# Minibinder replacements against a Campylobacter SGNH/GDSL hydrolase family protein

The target was an SGNH/GDSL hydrolase family protein from Campylobacter, possibly a single domain of it.

Target sequence: MINKNIVLLGESHFAFKNGITQGILDTGCNCFNLSLGGTPSLQNLYELVRNKKLLKNADLIITGSNTHDIAQYNSLDLFPKSYQVINWLYKELYFLKKKIICFIAPTPQKWLNENCVKYINTLHKKLAARYGFNIIDMNEKHLKSLYKLIQRDEAHDFDFIYERAWKKYSKQY

Starting binder: MDKKEEKLFIKFMDKLNKIMDKFYDKGADVFIEIMEEGGKDAEEKIEKFKIDFHKKKQKIYNKEILKFLDELNKLRKKE

Structure prediction before any mutation:
């Protein structure tokens, strides 16, 4: 897709410098990364609303937030709220009238409730299908090896802590 | 998105992002303290810090999201 505009609406999986953004640049496409690490689907909706002009000019939008949605909606009583928010995002994506790819990241296992993992990943896939979006599910067997080559970090929140800490420490000198 | 809903949502997200910025800043202070203290148990303290930070982050998000969704639902009922 030479000279196409691709917009990323995601979290830390899209923020890695040697990840999907560089792969897109290597194809000769323009990449506009609106992703913010450590954030759930609400942040993607926020960036959508703030950047409507950019998104309306996109040739492709790639979005993903399942891992931090799982972390955010971490008990069964929050599932109705998760539906309300995630469906709101998908509805707004639908109204852009663009090609949408929904990226379903592999889920780290140790601190996430498995019922929440199943619910949220299924919800994202069902909503993508409902609105006619394409799905790339990295939990599929033939894609897992590719994901391991792209990314290794379980807890991306701490990259931002480390960055802030280095800035504070360096200002002391 | 309805213009009234958009305004409410942007205001909410601006507030939430300010809260989270302060929270991450305080997290960096705690991380610096652990690294400056050092010692043989520093790695264990960092792991405990990561767990505690993640739990506190989730609590802040849940509190603010529930407040916002209540306000959003009230706005939608006034149609």
């Amino acid at each position: 897709m030479i000279n196409k505009n691709i917009v990323l609406l995601g979290e830390s999986h899209f923020a890695f410098k040697n990840g999907i953004t560089q792969g897109i640049l290597d194809t000769g496409c323009n990449c506009f990364n609106l992703s913010l690490g450590g954030t759930p689907s609400l942040q993607n909706l926020y960036e959508l609303v703030r950047n409507k002009k950019l998104l309306k000019n996109a040739d492709l939008i790639i979005t993903g937030s399942n891992t931090h949605d799982i972390a955010q909606y971490n008990s069964l009583d929050l599932f109705p709220k998760s539906y309300q928010v995630i469906n709101w995002l998908y509805k707004e994506l639908y109204f852009l009238k663009k090609k949408i790819i929904c990226f379903i990241a592999p889920t780290p296992q140790k601190w996430l409730n498995e019922n929440c993992v199943k619910y949220i990943n299924t919800l994202h896939k069902k909503l993508a299908a409902r609105y006619g979006f394409n799905i790339i599910d990295m939990n599929e067997k033939h894609l897992k090896s590719l994901y391991k080559l792209i990314q290794r970090d379980e807890a991306h929140d701490f990259d931002f802590i480390y960055e802030r800490a280095w800035k504070k420490y360096s200002k002391q000198y | 998105m309805d213009k009234k809903e958009e305004k409410l949502f942007i205001k909410f997200m601006d507030k939430l992002n300010k809260i989270m910025d302060k929270f991450y800043d305080k997290g960096a202070d705690v991380f610096i303290e652990i690294m400056e203290e050092g010692g043989k148990d520093a790695e264990e303290k960092i792991e405990k810090f990561k767990i505690d930070f993640h739990k506190k982050k989730q609590k802040i998000y849940n509190k603010e999201i529930l407040k916002f969704l209540d306000e959003l639902n009230k706005l939608r009922k006034k149609e």

All structures and binding changes described here were computed, not observed in experiments.

## Around the target's D157, F158 and I161

Candidate 1 carried F49->Y in the binder's second helix, where the phenylalanine lay against the target's F158 and I161. Its predicted interaction kept about the strength of the template, at this point the starting binder. The tyrosine retained F158 but not I161, so the site seemed to tolerate a hydroxyl without rewarding it. The template stayed unchanged.

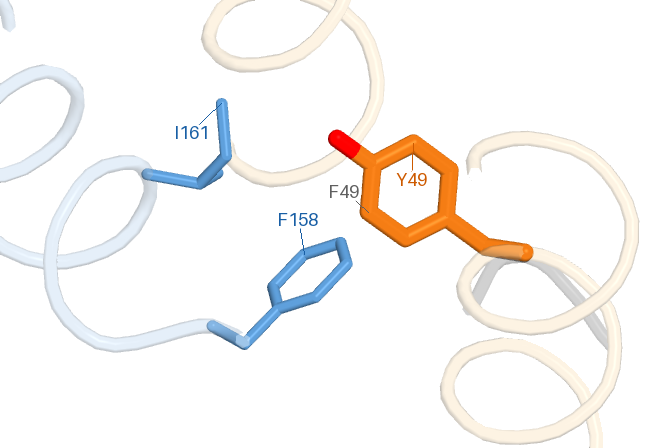
F49->Y beside the target's F158 and I161, with the old side chain gray, the new one orange and target residues blue. Each close-up shows one of several predicted models, with close polar atoms joined by dashes; the discussion ignores those that don't recur across predictions.

Candidate 2 combined E6->D, I10->Y, Y24->H and E36->Q in the first helix. On the target, the binder's E6 had touched V49 and paired with K52, its I10 had met Y46 and V49, and its E36 had grazed Q172. Its Y24 had hydrogen-bonded to D157 and rested on F160, I161 and R164. With these swapped in, the binder was predicted to be weaker, and the set was dropped. The model could not place it reliably, leaving no contacts to explain the loss.

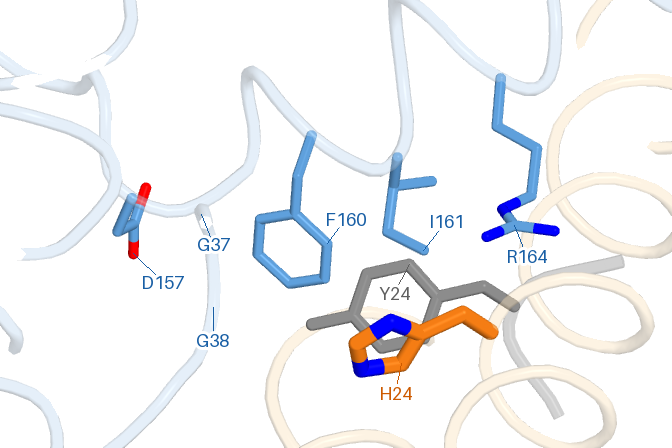
Y24->H with the target's D157, F160, I161 and R164.

Candidate 3 made K57->M, replacing a lysine that formed a salt bridge with the target's D157 and a hydrogen bond to the G38 backbone. Compared with the template, this produced roughly equivalent predicted binding and was not kept. Methionine only brushed G38. The lysine's bonds may have done little more than repay the cost of taking its charge out of water.

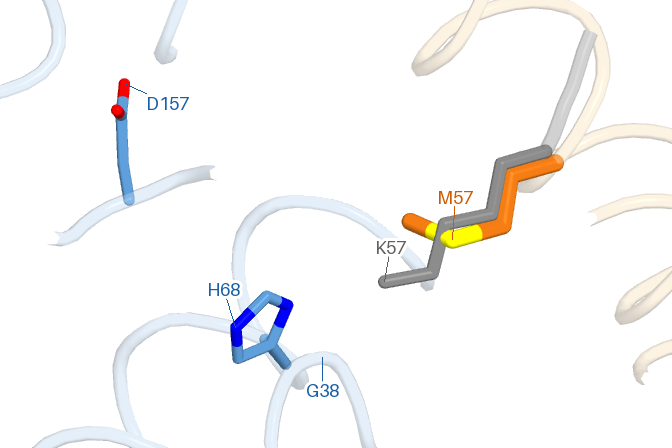
K57->M with the target's G38, H68 and D157.

Candidate 4 tried H54->Y, where the histidine leaned on the target's W111. This left the modelled hold about as it was, and the template stood. Tyrosine instead met the target's H68 and F158 and hydrogen-bonded to the D157 backbone. Some packing on I161 disappeared elsewhere, perhaps cancelling any benefit.

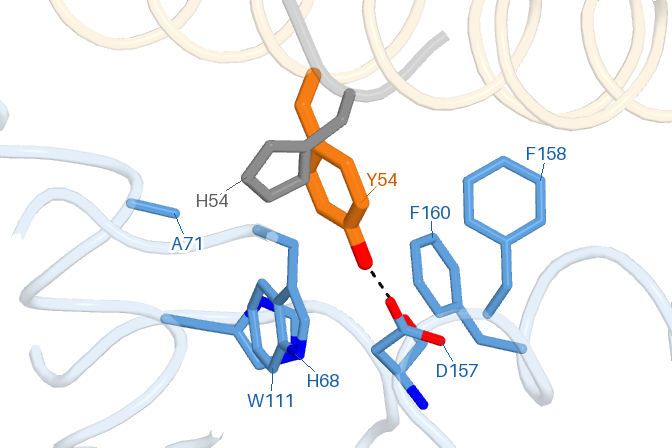
H54->Y among the target's H68, W111, D157 and F158.

Candidate 5 introduced F53->I at a ring seated on the target's F158 and I161. The computed bond with the target was weaker than in the template, so F53 remained. Isoleucine reached D157 and I161 but not F158. A shorter, branched side chain probably covered this hydrophobic patch less well than a flat ring.

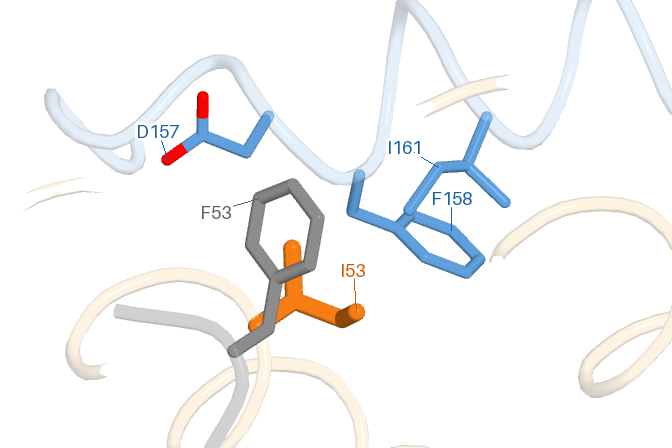
F53->I with the target's D157, F158 and I161.

## The target's Y46 and the patch near P40

Candidate 6 paired N17->H with K50->R. The asparagine had only skimmed the target's Q43 and Y46, while the lysine lay along its F158. The predicted interaction gained strength, and this candidate became the template with both replacements. H17 hydrogen-bonded to Q43 and packed against Y46, and R50 stayed on F158. A ring that can also hydrogen-bond plausibly suited the Q43 and Y46 site, though neither replacement was tried alone.

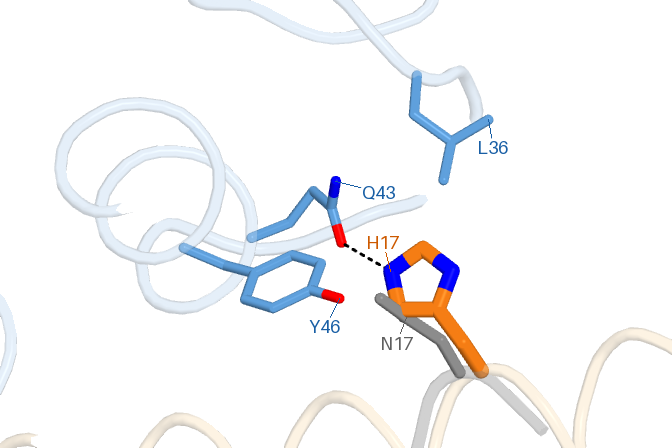
N17->H with the target's L36, Q43 and Y46.

Candidate 7 made Q58->Y in the second helix, where the glutamine touched the target's A71. With tyrosine swapped in, the binder ended up weaker in the prediction, and the template was retained. The ring hydrogen-bonded to the target's H68 and G38 backbone and packed on P40, A71 and Q72, so its contacts did not explain the loss. One possibility was crowding in this template, whose Y61 also lay on the target's P40.

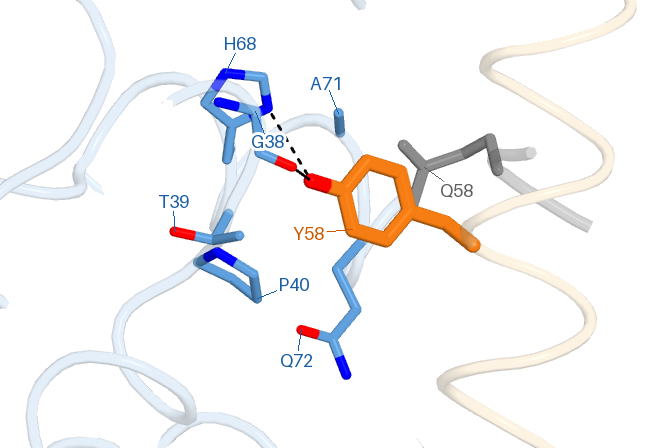
Q58->Y among the target's G38, P40, H68, A71 and Q72.

Candidate 8 lengthened an acid with D14->E, where the aspartate hydrogen-bonded to the target's Y46. Against the template, this produced looser predicted binding and was set aside. Glutamate made only glancing contact with Y46, and the binder's I10 also lost that ring. The extra methylene probably put the carboxylate out of position for the hydrogen bond.

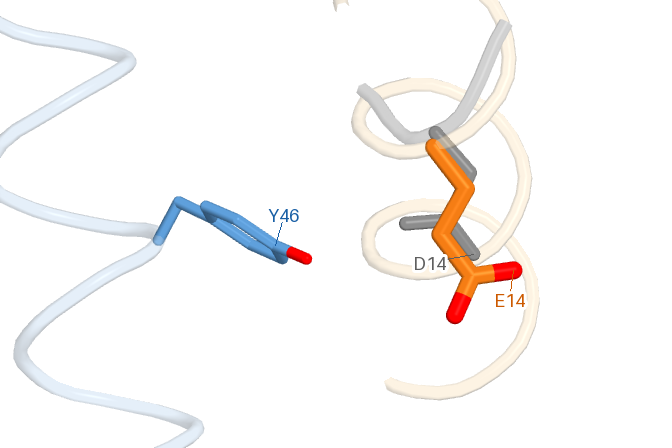
D14->E beside the target's Y46.

## The binder's N-terminus and the target's A165 and Q72

Candidate 9 combined M1->D, A28->D, F31->S and N62->E. The binder's M1 had touched the target's L45, V49, W88 and E92. Its A28 had met the target's R164, A165 and K168, its F31 had covered F158, I161, Y162 and A165, and its N62 had engaged Q72. The set left the predicted hold about as it was and was not adopted. The binder's D1, D28 and S31 had no lasting contacts, while its E62 lay on the target's L78. A salt bridge from the binder's E6 to the target's K52 appeared, but the contacts did not explain why so much packing could be spared.

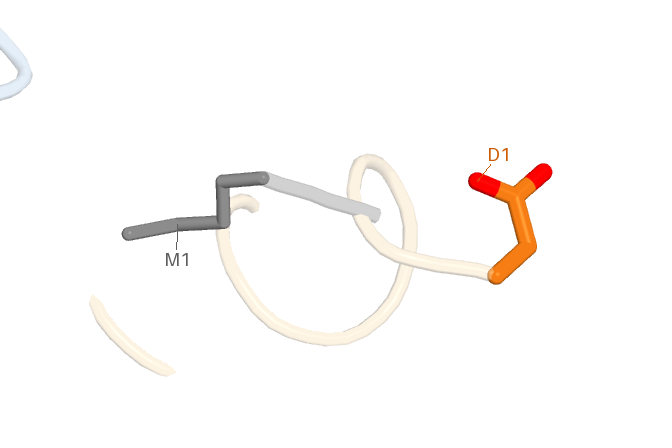
M1->D, with the old binder laid onto the new pose and no target residue close enough to draw.

Candidate 10 carried E6->N, F31->W, D70->S and R76->E. The binder's E6 had touched the target's V49, and its F31 had covered the patch from F158 to A165. Its D70 had paired with the target's K81, and its R76 had grazed Q84 and W88. The modelled bond was far weaker than in the template, and the set was discarded. N6 kept V49, W31 kept only Y162 and A165, and S70 and E76 made no stable contact. Tryptophan may have been too bulky, but the blame could not be assigned to one replacement.

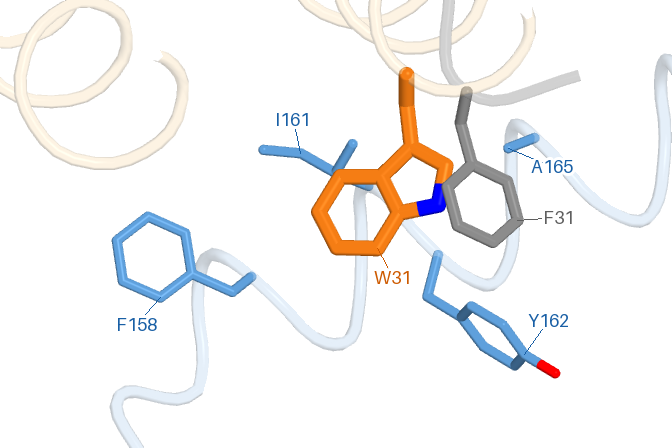
F31->W with the target's F158, I161, Y162 and A165.

Candidate 11 made Y61->S, removing a ring that rested on the target's T39 and P40. The predicted interaction gained strength over the template, and S61 was carried forward. Serine hydrogen-bonded to the target's Q72. Elsewhere, the binder's F12 settled on the target's L42 and its F53 on F158 and F160, although its D70 lost the salt bridge to K81. A small polar residue probably let the helices seat better than the bulky ring had.

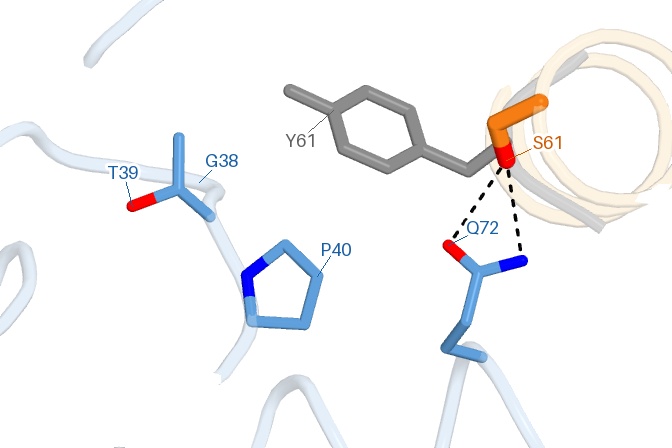
Y61->S with the target's G38, T39, P40 and Q72.

## From the target's L42 and W88 across to F160

Candidate 12 tried F9->L, where the phenylalanine nestled among the target's L42, L45, Y46, V49 and W88. With leucine swapped in, the binder was predicted to bind much like the template, which stayed. Leucine kept L42, L45 and V49 but lost both aromatic partners, suggesting that packing on the aliphatic side chains was enough here.

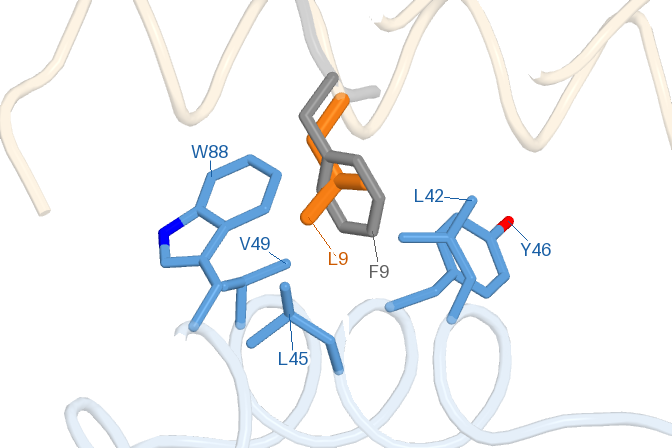
F9->L among the target's L42, L45, Y46, V49 and W88.

Candidate 13 shortened side chains with E6->D, E36->D, F53->V and I65->V. The binder's E6 had touched the target's V49, and its E36 had skimmed Y169 and Q172. Its F53 had covered F158, F160 and I161, and its I65 had met L42 and Q72. Together these produced far looser predicted binding and were dropped. D6 kept V49 and D36 still grazed Y169, but V53 lost both target phenylalanines and V65 lost Q72. The result echoed F53->I, although the other replacements may have contributed.

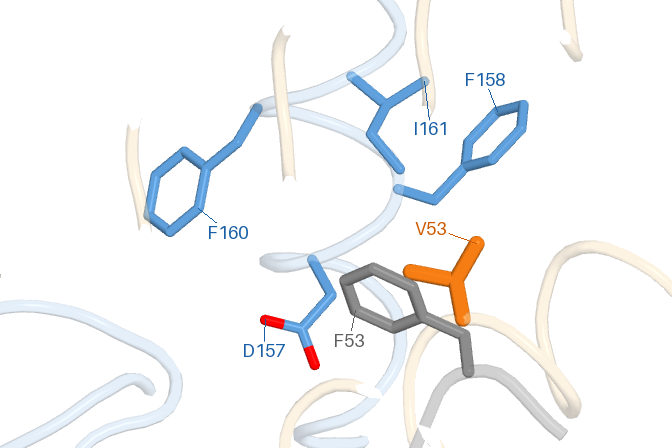
F53->V with the target's D157, F158, F160 and I161.

Candidate 14 paired F9->W with L72->W. The binder's F9 had occupied the hydrophobic site between the target's L42 and W88, and its L72 had also leaned on W88. The pair left the computed hold far looser and was not kept. No dependable pose emerged, so crowding of two indoles around W88 remained only a guess.

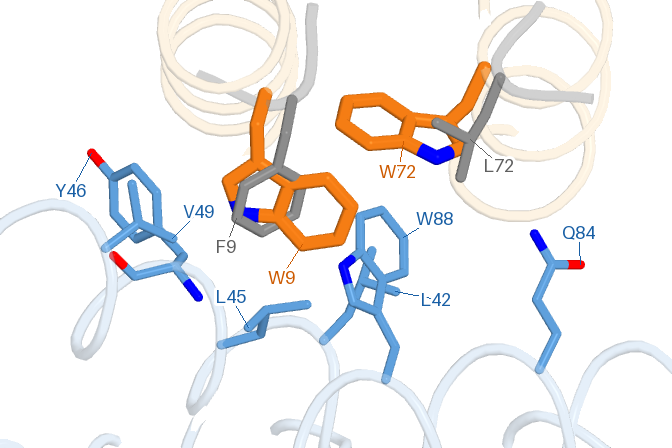
F9->W and L72->W with the target's L42, L45, Y46, V49, Q84 and W88.

Candidate 15 combined I32->F, I65->L, F68->T and N73->Q. The binder's I32 had touched the target's A165, its I65 had met L42 and Q72, its F68 had lain on W88, and its N73 had hydrogen-bonded to Q84. The predicted bond was far weaker than in the template, which was retained. F32 moved to the target's Y169 and Y173, and L65 met its L42, Y73 and V85. The binder's T68 and Q73 found no steady partner. Losing the W88 packing and the Q84 bond plausibly hurt, though neither loss was isolated.

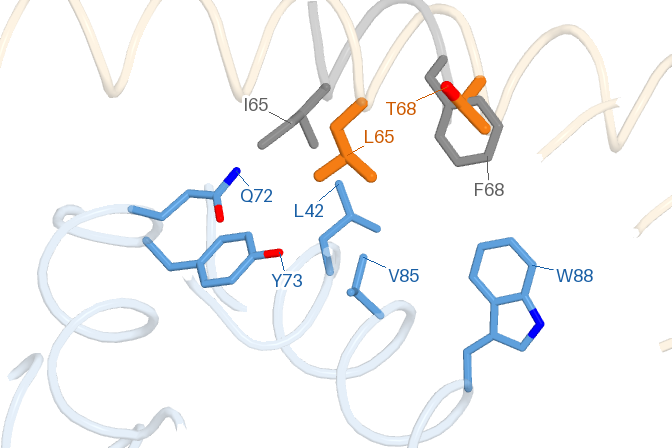
I65->L and F68->T with the target's L42, Q72, Y73, V85 and W88.

Candidate 16 paired Y24->V with I65->F. The tyrosine had spanned the target's F160, I161 and R164, and the isoleucine had touched its L42 and Q72. The modelled interaction lost a great deal of strength, and the pair was discarded. Valine no longer reached I161. F65 met the target's L42, K81 and V85, while the binder's L69 lost V85. Too little bulk at one site or too much at the other could have been responsible.

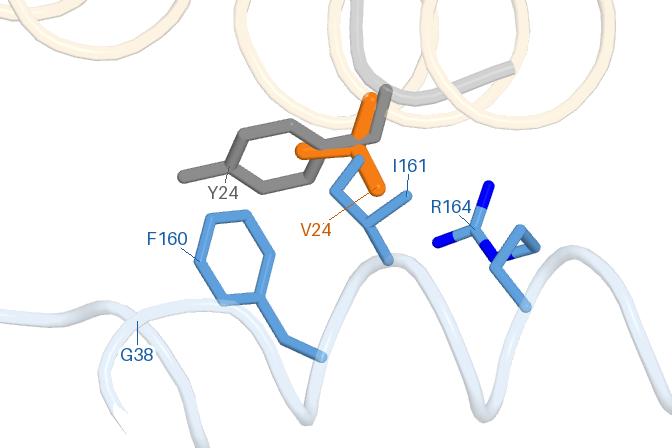
Y24->V with the target's G38, F160, I161 and R164.

## The target's H68 to L78 and Y162

Candidate 17 carried F31->Y, E43->K, Q58->Y and N62->L. In this template, the binder's F31 lay on the target's Y162 and A165, and its E43 had no regular partner. Its Q58 hydrogen-bonded to the target's Q72 and N74, and its N62 touched L78. With the set swapped in, the binder was predicted to be stronger and became the template. Y31 added the target's F158 and I161, L62 packed on its Y73 and L78, and K43 remained free. Y58 hydrogen-bonded to the target's H68 and Q72 and packed on A71, Q72 and W111. Since Q58->Y had lost ground in candidate 7, S61 may have made room for it, or the accompanying replacements may have supplied the gain.

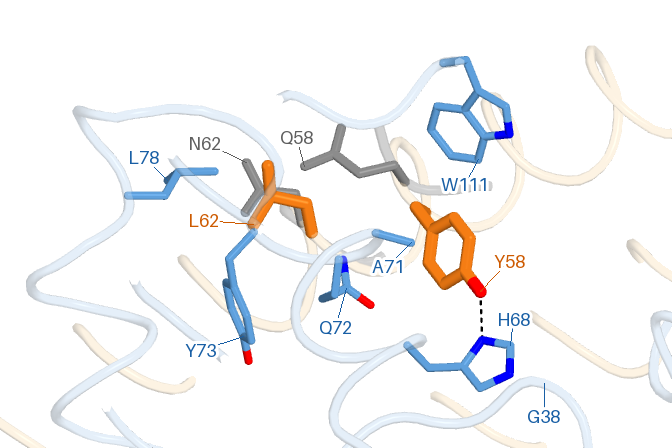
Q58->Y and N62->L with the target's H68, A71, Q72, Y73, L78 and W111.

## The resulting interface

Candidate 17 was the best design overall, with a confidently modelled interface and far stronger predicted binding than the start. It carried N17->H, F31->Y, E43->K, K50->R, Q58->Y, Y61->S and N62->L.

Final binder: MDKKEEKLFIKFMDKLHKIMDKFYDKGADVYIEIMEEGGKDAKEKIEKFRIDFHKKKYKISLKEILKFLDELNKLRKKE

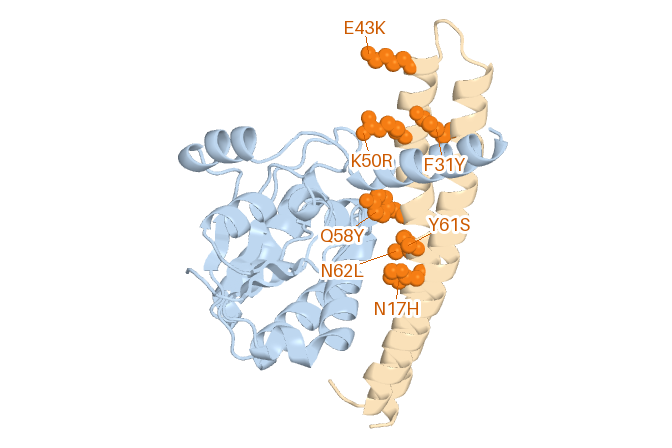
The whole final complex, with the target pale blue, the binder pale orange and the side chains that differ from the start as orange spheres.

The predictions favored hydrophobic cover over two regions of the target. Its L42, L45, V49, V85 and W88 were met by the binder's F9, I65, F68, L69 and L72, with leucine also acceptable at position 9. Its F158, F160 and I161 were met by rings at binder positions 24, 31, 49 and 53, with the clearest evidence for keeping F53.

At the polar sites, the predictions favored a short aspartate at binder position 14 for the target's Y46, and a small serine at 61 for its Q72. Histidine at 17, tyrosines at 31 and 58, and leucine at 62 were supported only in combinations. The salt bridge from the binder's K57 appeared dispensable.

The predictions argued against branched aliphatic residues at binder position 53, glutamate at 14, and tyrosines at 58 and 61 together. Every candidate that altered the binder's E6, Y24 or I65, or added tryptophan, was also predicted to bind more weakly, though always with other replacements present.